# Redesigning an antibody Fv against cystatin

The starting design is an antibody Fv of 227 residues. Its heavy chain lies against a helix and the neighbouring strands of an amniote cystatin, and both chains meet one of the target's loops.

Target sequence: MSCGGLSEPKAATAETQQITQEIKSQLEEKESRKFDIFDAVSYKTQVVAGINYFIKIHVGNEEYFHVRVYQRLPHENKPVELTNYQSKKEKHEDLTYF

Starting design: VH: QVQLVQSGAEVKKPGSSVKVSCKASGGTFDIDFELISWVRQAPGQGLEWMGGIILIVEKPNYAQKFQGRVTITADESTSTAYMELSSLRSEDTAVYYCARKSYILFKEVWGQGTTVTVSS VL: DIQMTQSPSSVSTSVGDRVTITCRASQDIDKYLAWYQQKPGKAPKLLIYDASKLQSGVPSRFSGSGSGTDFTLTISTLQPEDFATYYCQQYDDLPYTFGGGTKVDIK

Modelled complex:
């Protein structure tokens, strides 16, 4: 499959929240901080050798993160991976490629 | 409640092809998180995985036994998946099931099955 | 291909009994095993995934255990609706493969 462009934004689903929960500890480690609120808000997809999910996460107090999570194709049975992130994002700030 | 509705029963001659459809009812496919699998069951026999398609990449995977004879596709606009099996023989007589699976939440929905009978 | 050997092939039992079904993989499949229930004329229904995780809406009398090559499905107190055929399926490596099935019949 060729490298695709970034999808249009979509509202978070139960699947998005599950992916978000799976990378929570990875982000907490990188930020040296615990999150009591960690809610997926929206996401975009990008098809590469697997799937990149770009997810907007609400962490309370009008504070947001944008994360990039890599999902290998299902038959590889590998965990999702937090590959990059941006801190201090605003509620309506667009998800972009990073 | 989301269901999968498959096309009706077919009677085929050896050497021909069959194409079975599998349509989401009461909703659509969730392209970003789902795959469609095809499983068959010959009379009195167990279940046999034929292949599947990961919807976001539109990439099919086939069991080696069916490689070259099976084609699995999906049409996002109609929320319909298809399985085509060519060069039919009597041992292809079976019920053919499609199944929709969220590979994140591991939720599954199965179609009702399509009986394909191959006889001369 | 990974062969899945399921035993017993059938069991004759009564409501209220404990039923144990085993599945053995021809190679290490880690936890990537599912259990399915199928009633005559119906599509299979997923009960257990990742060897031991109960699918939403499945009664807690069903449980799964095992890893590697040896796996077990247990029905702790059989109910009338549990008479069916049960299949294991590995999804560690393509092609995915099913066990031969275990028919649970009324005694």
């Amino acid at each position: 499959m060729s490298c695709g462009g970034l999808s249009e934004p979509k509202a978070a689903t139960a699947e998005t929240q599950q992916i978000t929960q799976e990378i929570k500890s990875q982000l907490e480690e990188k930020e040296s901080r615990k999150f009591d609120i960690f809610d997926a808000v929206s996401y975009k997809t990008q098809v590469v050798a697997g799937i990149n999910y770009f997810i907007k996460i609400h962490v309370g107090n009008e504070e947001y993160f944008h994360v990039r999570v890599y999902q290998r194709l299902p038959h590889e049975n590998k965990p999702v991976e937090l590959t990059n992130y941006q801190s201090k994002k605003e509620k309506h700030e667009d998800l972009t490629y990073f | 409640q989301v269901q999968l509705v498959q096309s009706g029963a077919e009677v085929k001659k050896p050497g021909s092809s069959v194409k079975v459809s599998c349509k989401a009812s009461g909703g659509t496919f969730d392209i970003d998180f789902e795959l469609i699998s095809w499983v068959r069951q010959a009379p009195g026999q167990g279940l046999e995985w034929m292949g599947g398609i990961i919807l976001i990449v539109e990439k099919p995977n086939y069991a080696q036994k069916f490689q070259g004879r099976v084609t699995i596709t999906a049409d996002e606009s109609t929320s319909t998946a298809y399985m085509e099996l060519s060069s039919l023989r009597s041992e292809d007589t079976a019920v053919y099931y499609c199944a929709r699976k969220s590979y994140i939440l591991f939720k599954e929905v199965w179609g009702q099955g399509t009986t394909v009978t191959v006889s001369s | 291909d990974i062969q899945m050997t399921q035993s017993p092939s059938s069991v004759s039992t009564s409501v209220g009994d404990r039923v144990t079904i085993t599945c053995r993989a021809s190679q290490d499949i880690d936890k990537y095993l599912a259990w399915y229930q199928q009633k005559p004329g119906k599509a299979p229904k997923l009960l257990i995934y990742d060897a031991s995780k109960l699918q939403s809406g499945v009664p807690s009398r069903f449980s799964g255990s095992g890893s590697g090559t040896d796996f077990t499905l247990t029905i702790s107190t059989l109910q009338p609706e549990d008479f069916a055929t049960y299949y294991c399926q590995q999804y560690d490596d393509l092609p995915y493969t099913f066990g031969g099935g275990t028919k649970v019949d009324i005694k």

Numbering is sequential along each chain and follows no antibody scheme. All structures and outcomes here are computational predictions, judged at the binding interface, and none is measured.

Heavy-chain F33 sits between the target's helix (E15, I19) and strands (Y43, Y53), while heavy-chain I56 covers a strand patch around target V47. CDR-H3 runs along the helix, and the light chain meets the target loop at H75 and N77. Each round is compared with the baseline, the best design up to that point.

## Round 1: heavy-chain I56->S

Heavy-chain I56->S is predicted to weaken binding sharply. The CDR-H2 isoleucine rests on target T45, V47 and I51, a largely nonpolar surface. Small, polar serine probably cannot cover it, though the variant yields no reliable pose to inspect. The starting design remains the baseline.

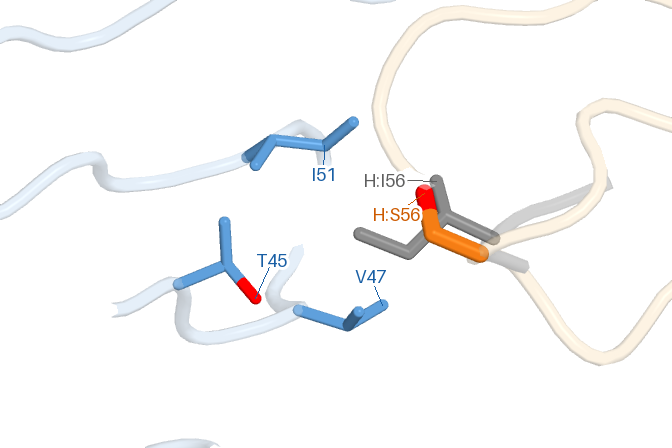
Heavy-chain I56->S, with the old side chain in gray, the new one in orange, and target T45, V47 and I51 in blue. Only one of the repeated predictions is pictured each time, with dashes for its possible hydrogen bonds; the text counts only contacts that most of the models share.

## Round 2: heavy-chain S102->Q and light-chain Y91->N

The modelled interface deteriorates with heavy-chain S102->Q and light-chain Y91->N. In CDR-H3, glutamine keeps serine's hydrogen bond to target E15 and adds packing there. In CDR-L3, asparagine loses the backbone hydrogen bond to target N77. Heavy-chain D32 and F33 also slip off target T45 and I19, respectively. Neither swap can be blamed alone, and both are dropped.

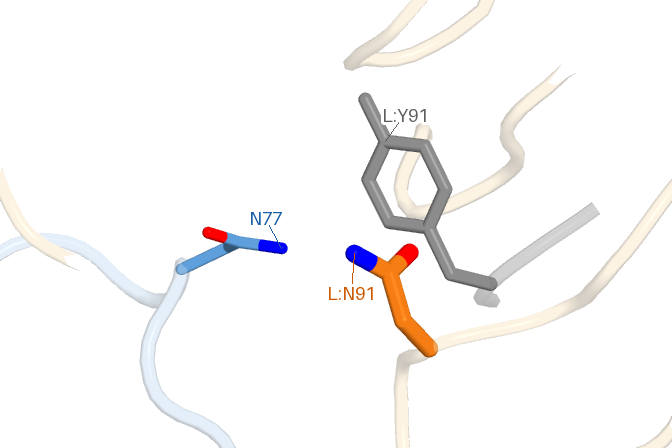
Light-chain Y91->N beside target N77.

## Round 3: heavy-chain E58->Q and I104->L

Together, heavy-chain E58->Q and I104->L are predicted to weaken binding, so neither is kept. Position 58 in CDR-H2 has no stable target contact with either residue. In CDR-H3, isoleucine lies against target E15, Q18 and I19, whereas leucine misses Q18. The D32 and F33 contacts lost in round 2 go again. Leucine's different branching may suit the helix less well, but it is not tested alone.

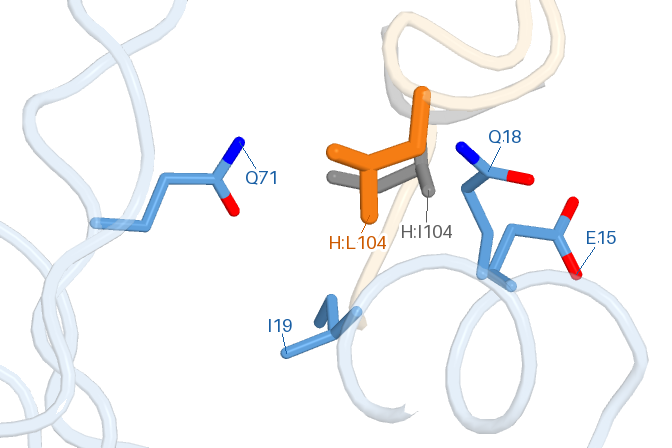
Heavy-chain I104->L with target E15, Q18, I19 and Q71.

## Round 4: heavy-chain I104->K

With heavy-chain I104->K, the modelled interface deteriorates severely, and the swap is discarded. The Fv can no longer be placed with confidence. Lysine might seem a natural partner for target E15, but isoleucine lies along that residue, Q18 and I19, which suggests a site for compact nonpolar bulk.

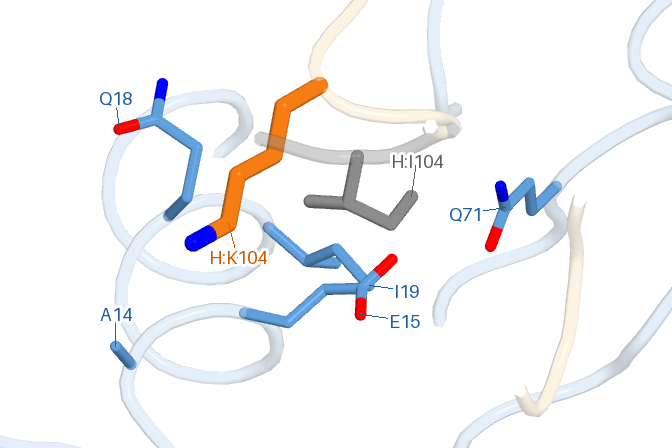
Heavy-chain I104->K among target A14, E15, Q18, I19 and Q71.

## Round 5: heavy-chain L35->M and Y103->E

Pairing heavy-chain L35->M with Y103->E is predicted to weaken binding. Both original residues, in CDR-H1 and CDR-H3, lean on target P74. Glutamate keeps that contact and methionine does not. Heavy-chain D32 also loses target T45 and Y53, and F33 loses target I19. Looser packing or added negative charge near an acidic surface could be responsible. The baseline stands.

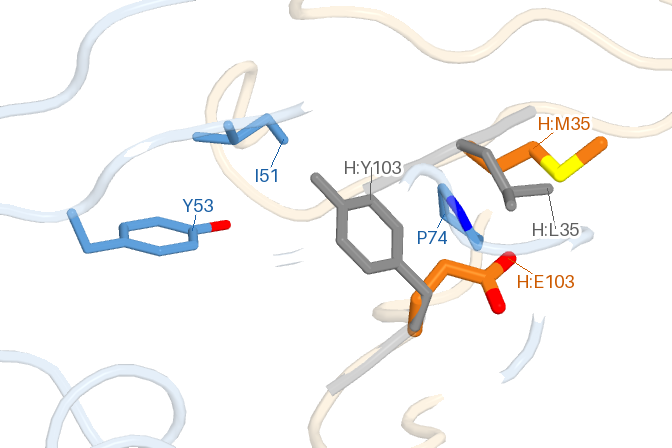
Heavy-chain Y103->E and L35->M near target I51, Y53 and P74.

## Round 6: heavy-chain F33->G

Heavy-chain F33->G causes a large deterioration in the modelled interface and is rejected. The CDR-H1 ring spans target E15, I19, Y43 and Y53, and no trustworthy pose emerges without it. Glycine probably leaves a hole between helix and strands, and may also loosen the CDR.

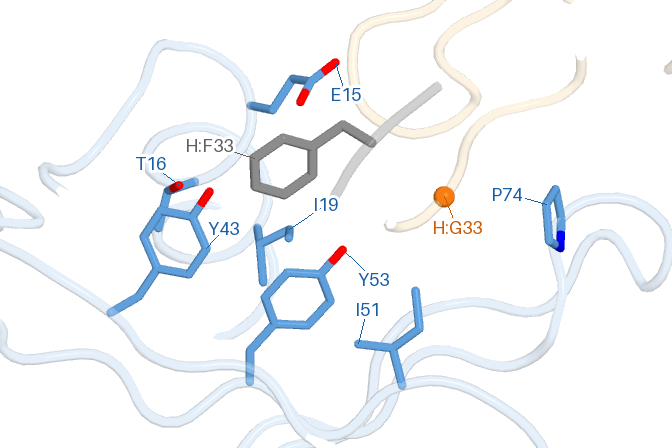
Heavy-chain F33->G with target residues including E15, I19, Y43 and Y53.

## Round 7: heavy-chain L105->M and light-chain Y32->E

Binding is predicted to weaken when heavy-chain L105->M accompanies light-chain Y32->E. Methionine in CDR-H3 keeps leucine's contacts with target A14, E15 and Q18. Glutamate in CDR-L1 still touches target N77 but loses tyrosine's hydrogen bond to its backbone, and light-chain Y91 and D92 lose their bonds to N77 too. This points toward the light-chain swap without isolating it. Neither carries forward.

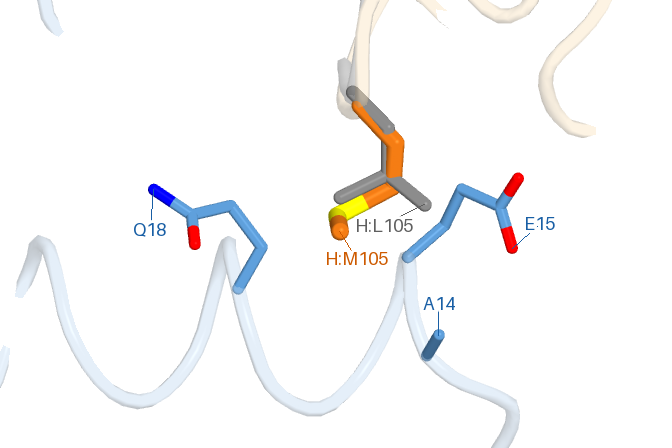
Heavy-chain L105->M against target A14, E15 and Q18.

## Round 8: heavy-chain L105->I and light-chain Y32->M

Under heavy-chain L105->I and light-chain Y32->M, the modelled interface deteriorates, leaving the baseline unchanged. Isoleucine covers the same helix residues as leucine. Methionine stays against target N77 but cannot supply tyrosine's hydrogen bond. Losing the tyrosine is a plausible cause, although a subtler misfit at heavy-chain 105 remains possible.

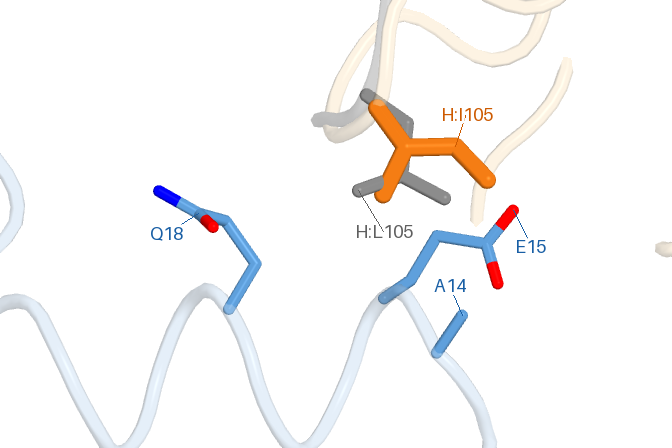
Heavy-chain L105->I beside target A14, E15 and Q18.

## Round 9: heavy-chain F33->I

Heavy-chain F33->I is predicted to weaken binding greatly and is set aside. As with glycine, no dependable pose is found. Hydrophobicity alone seems insufficient here: the site beside target Y43 and Y53 probably needs the reach and flat face of a ring.

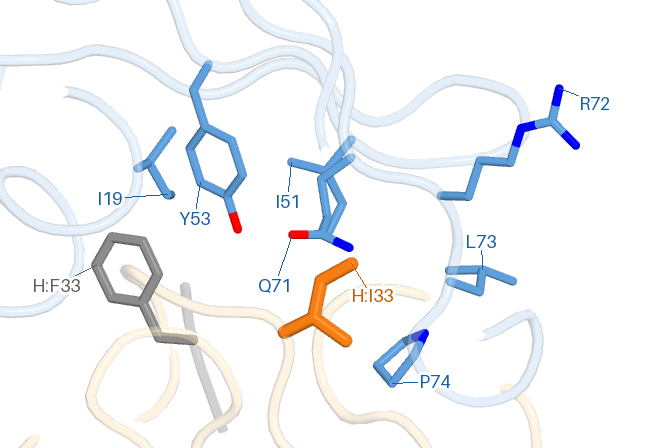
Heavy-chain F33->I laid onto the earlier design's pose, with target residues including I19, I51, Y53 and P74.

## Round 10: heavy-chain S102->N and light-chain D92->N

The modelled interface improves with heavy-chain S102->N and light-chain D92->N, and both enter the baseline. Heavy-chain N102 keeps the hydrogen bond to target E15 and adds packing against it. Light-chain N92 gives up a backbone hydrogen bond and only grazes target H75 and N77. Heavy-chain D32 loses target T45 and Y53, and F33 loses target I19.

These contacts do not readily explain the gain. Removing a negative charge near the loop that carries target E76 may help, but the two swaps cannot be separated.

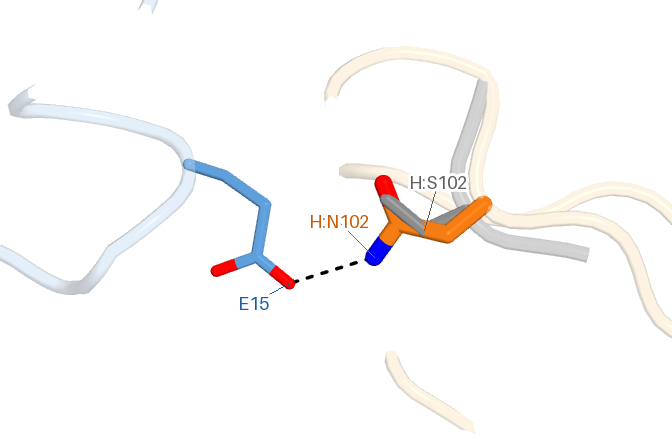
Heavy-chain S102->N next to target E15.

## Round 11: heavy-chain D32->S

Heavy-chain D32->S is predicted to weaken binding and is not kept. The CDR-H1 aspartate forms a salt bridge with target K10 and a hydrogen bond to Y43. Serine hydrogen-bonds to both and regains the backbone bond to target Y53, while packing on target I19 and P74 returns elsewhere. The charge pair apparently matters more than these gains.

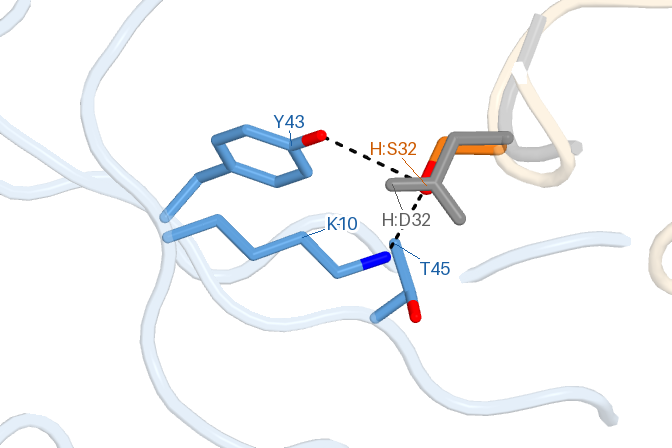
Heavy-chain D32->S with target K10, Y43 and T45.

## Round 12: heavy-chain V57->N

Heavy-chain V57->N is predicted to strengthen binding and joins the baseline. Valine in CDR-H2 rests against target V47, whereas asparagine only brushes V47 and L73. Heavy-chain L35 gains contact with target P74, so a small shift in seating may contribute. The contacts at position 57 itself do not explain the result.

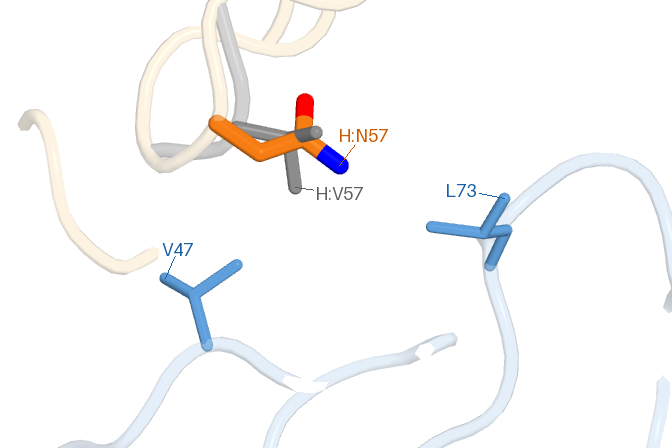
Heavy-chain V57->N near target V47 and L73.

## Round 13: heavy-chain N102->H and light-chain N92->D

Combining heavy-chain N102->H with light-chain N92->D makes the modelled interface deteriorate sharply, and the pair is dropped. Histidine keeps the hydrogen bond to target E15 but loses the packing. Aspartate restores the backbone bond to target N77, and heavy-chain D32 gains contacts with target K10 and Y53. So large a loss is not evident from the contacts; the bulkier ring or the restored negative charge may be at fault.

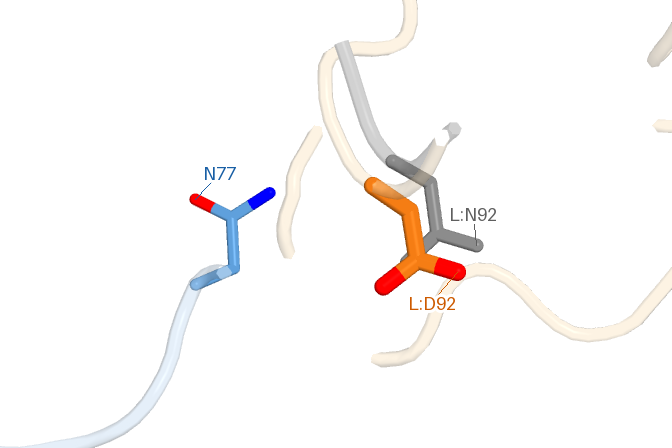
Light-chain N92->D beside target N77.

## Round 14: heavy-chain I104->L and light-chain N92->D

Heavy-chain I104->L plus light-chain N92->D is predicted to weaken binding, so the baseline holds. As in round 3, leucine keeps target E15 and I19 but misses Q18. Aspartate brings back its charge while only skimming target N77. Each swap has now appeared in two unfavorable pairs, which casts suspicion on both without isolating either.

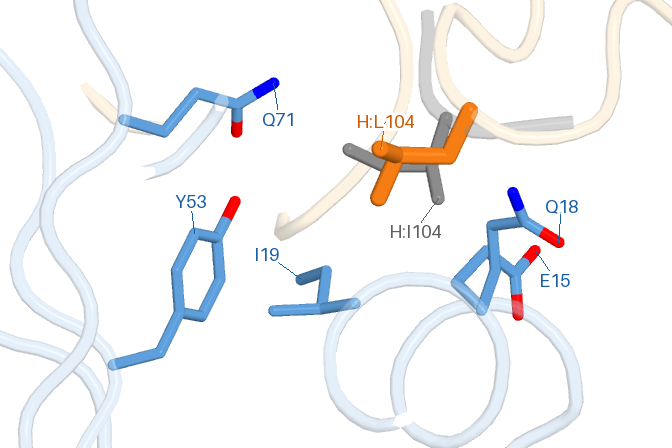
Heavy-chain I104->L among target E15, Q18, I19, Y53 and Q71.

## Round 15: heavy-chain D30->N and light-chain Y91->R

With heavy-chain D30->N and light-chain Y91->R, the modelled interface improves, and both carry forward. In CDR-H1, aspartate places a negative charge close to target E15, and asparagine replaces that likely repulsion with a hydrogen bond. Arginine loses the backbone bond to target N77 and makes only glancing contact with E76 and N77, though its charge may complement E76.

Light-chain Y32 and N92 now engage target K78, while Y32 loses its hydrogen bond to target N77 and heavy-chain L35 leaves target P74. Both swaps make electrostatic sense, and neither can take sole credit.

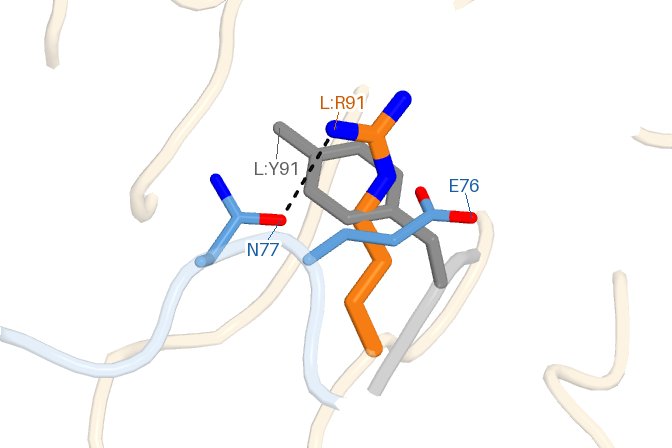
Light-chain Y91->R near target E76 and N77.

## Round 16: light-chain Y32->N

Light-chain Y32->N is predicted to weaken binding and is rejected. Tyrosine lies across target N77 and K78, but asparagine reaches only N77, and light-chain N92 loses its hydrogen bond to K78. This single swap suggests that the ring helps hold the target loop, consistent with rounds 7 and 8.

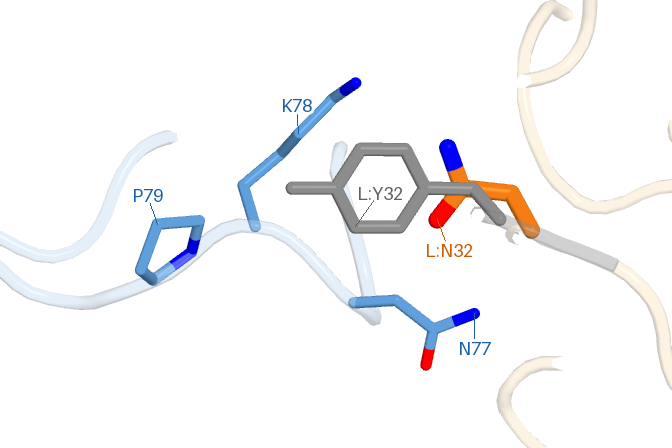
Light-chain Y32->N with target N77, K78 and P79.

## The resulting design

The best design overall comes from round 15. It carries heavy-chain D30->N, V57->N and S102->N with light-chain Y91->R and D92->N. Together these swaps are predicted to strengthen binding greatly over the start, and the interface is modelled with confidence.

Final design: VH: QVQLVQSGAEVKKPGSSVKVSCKASGGTFNIDFELISWVRQAPGQGLEWMGGIILINEKPNYAQKFQGRVTITADESTSTAYMELSSLRSEDTAVYYCARKNYILFKEVWGQGTTVTVSS VL: DIQMTQSPSSVSTSVGDRVTITCRASQDIDKYLAWYQQKPGKAPKLLIYDASKLQSGVPSRFSGSGSGTDFTLTISTLQPEDFATYYCQQRNDLPYTFGGGTKVDIK

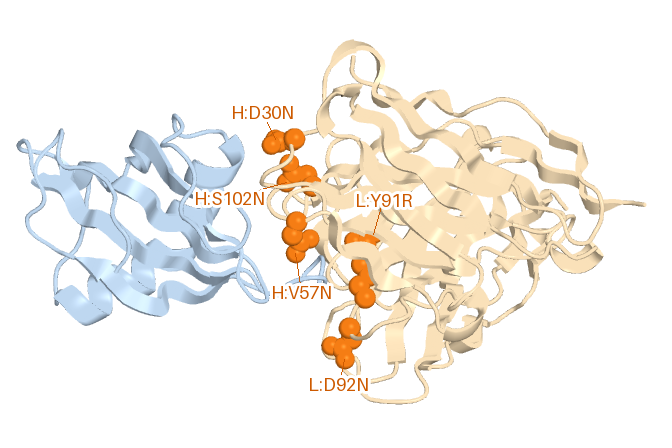
The whole final complex, with cystatin in pale blue, the Fv in pale orange, and side chains that differ from the start as orange spheres.

## What cystatin wants from a binder

The predictions favor a closely fitted nonpolar core on the heavy chain: aromatic F33 against target E15, Y43 and Y53, I56 on target T45, V47 and I51, and I104 along target E15, Q18 and I19. Heavy-chain L105 extends the helix contact, and Y103 lies against target I51, Q71 and E76.

Around that core, they favor matched charges. Heavy-chain D32 pairs with target K10, while neutral asparagines at heavy-chain 30 and 102 hydrogen-bond to target E15. At the target loop, the favored light chain keeps aromatic Y32 and is less acidic, with R91 and N92. Support for heavy-chain N30 and N102 and light-chain R91 and N92 comes only from paired swaps. Heavy-chain N57 is favored by itself, for unclear reasons.

The predictions argue most strongly against removing the ring at heavy-chain 33, putting a small polar residue at 56, or placing lysine at 104. They also disfavor giving up the salt bridge to target K10 or the tyrosine at light-chain 32 and, less certainly, histidine at heavy-chain 102, leucine at heavy-chain 104, and acidic side chains facing target E15 or the loop around E76.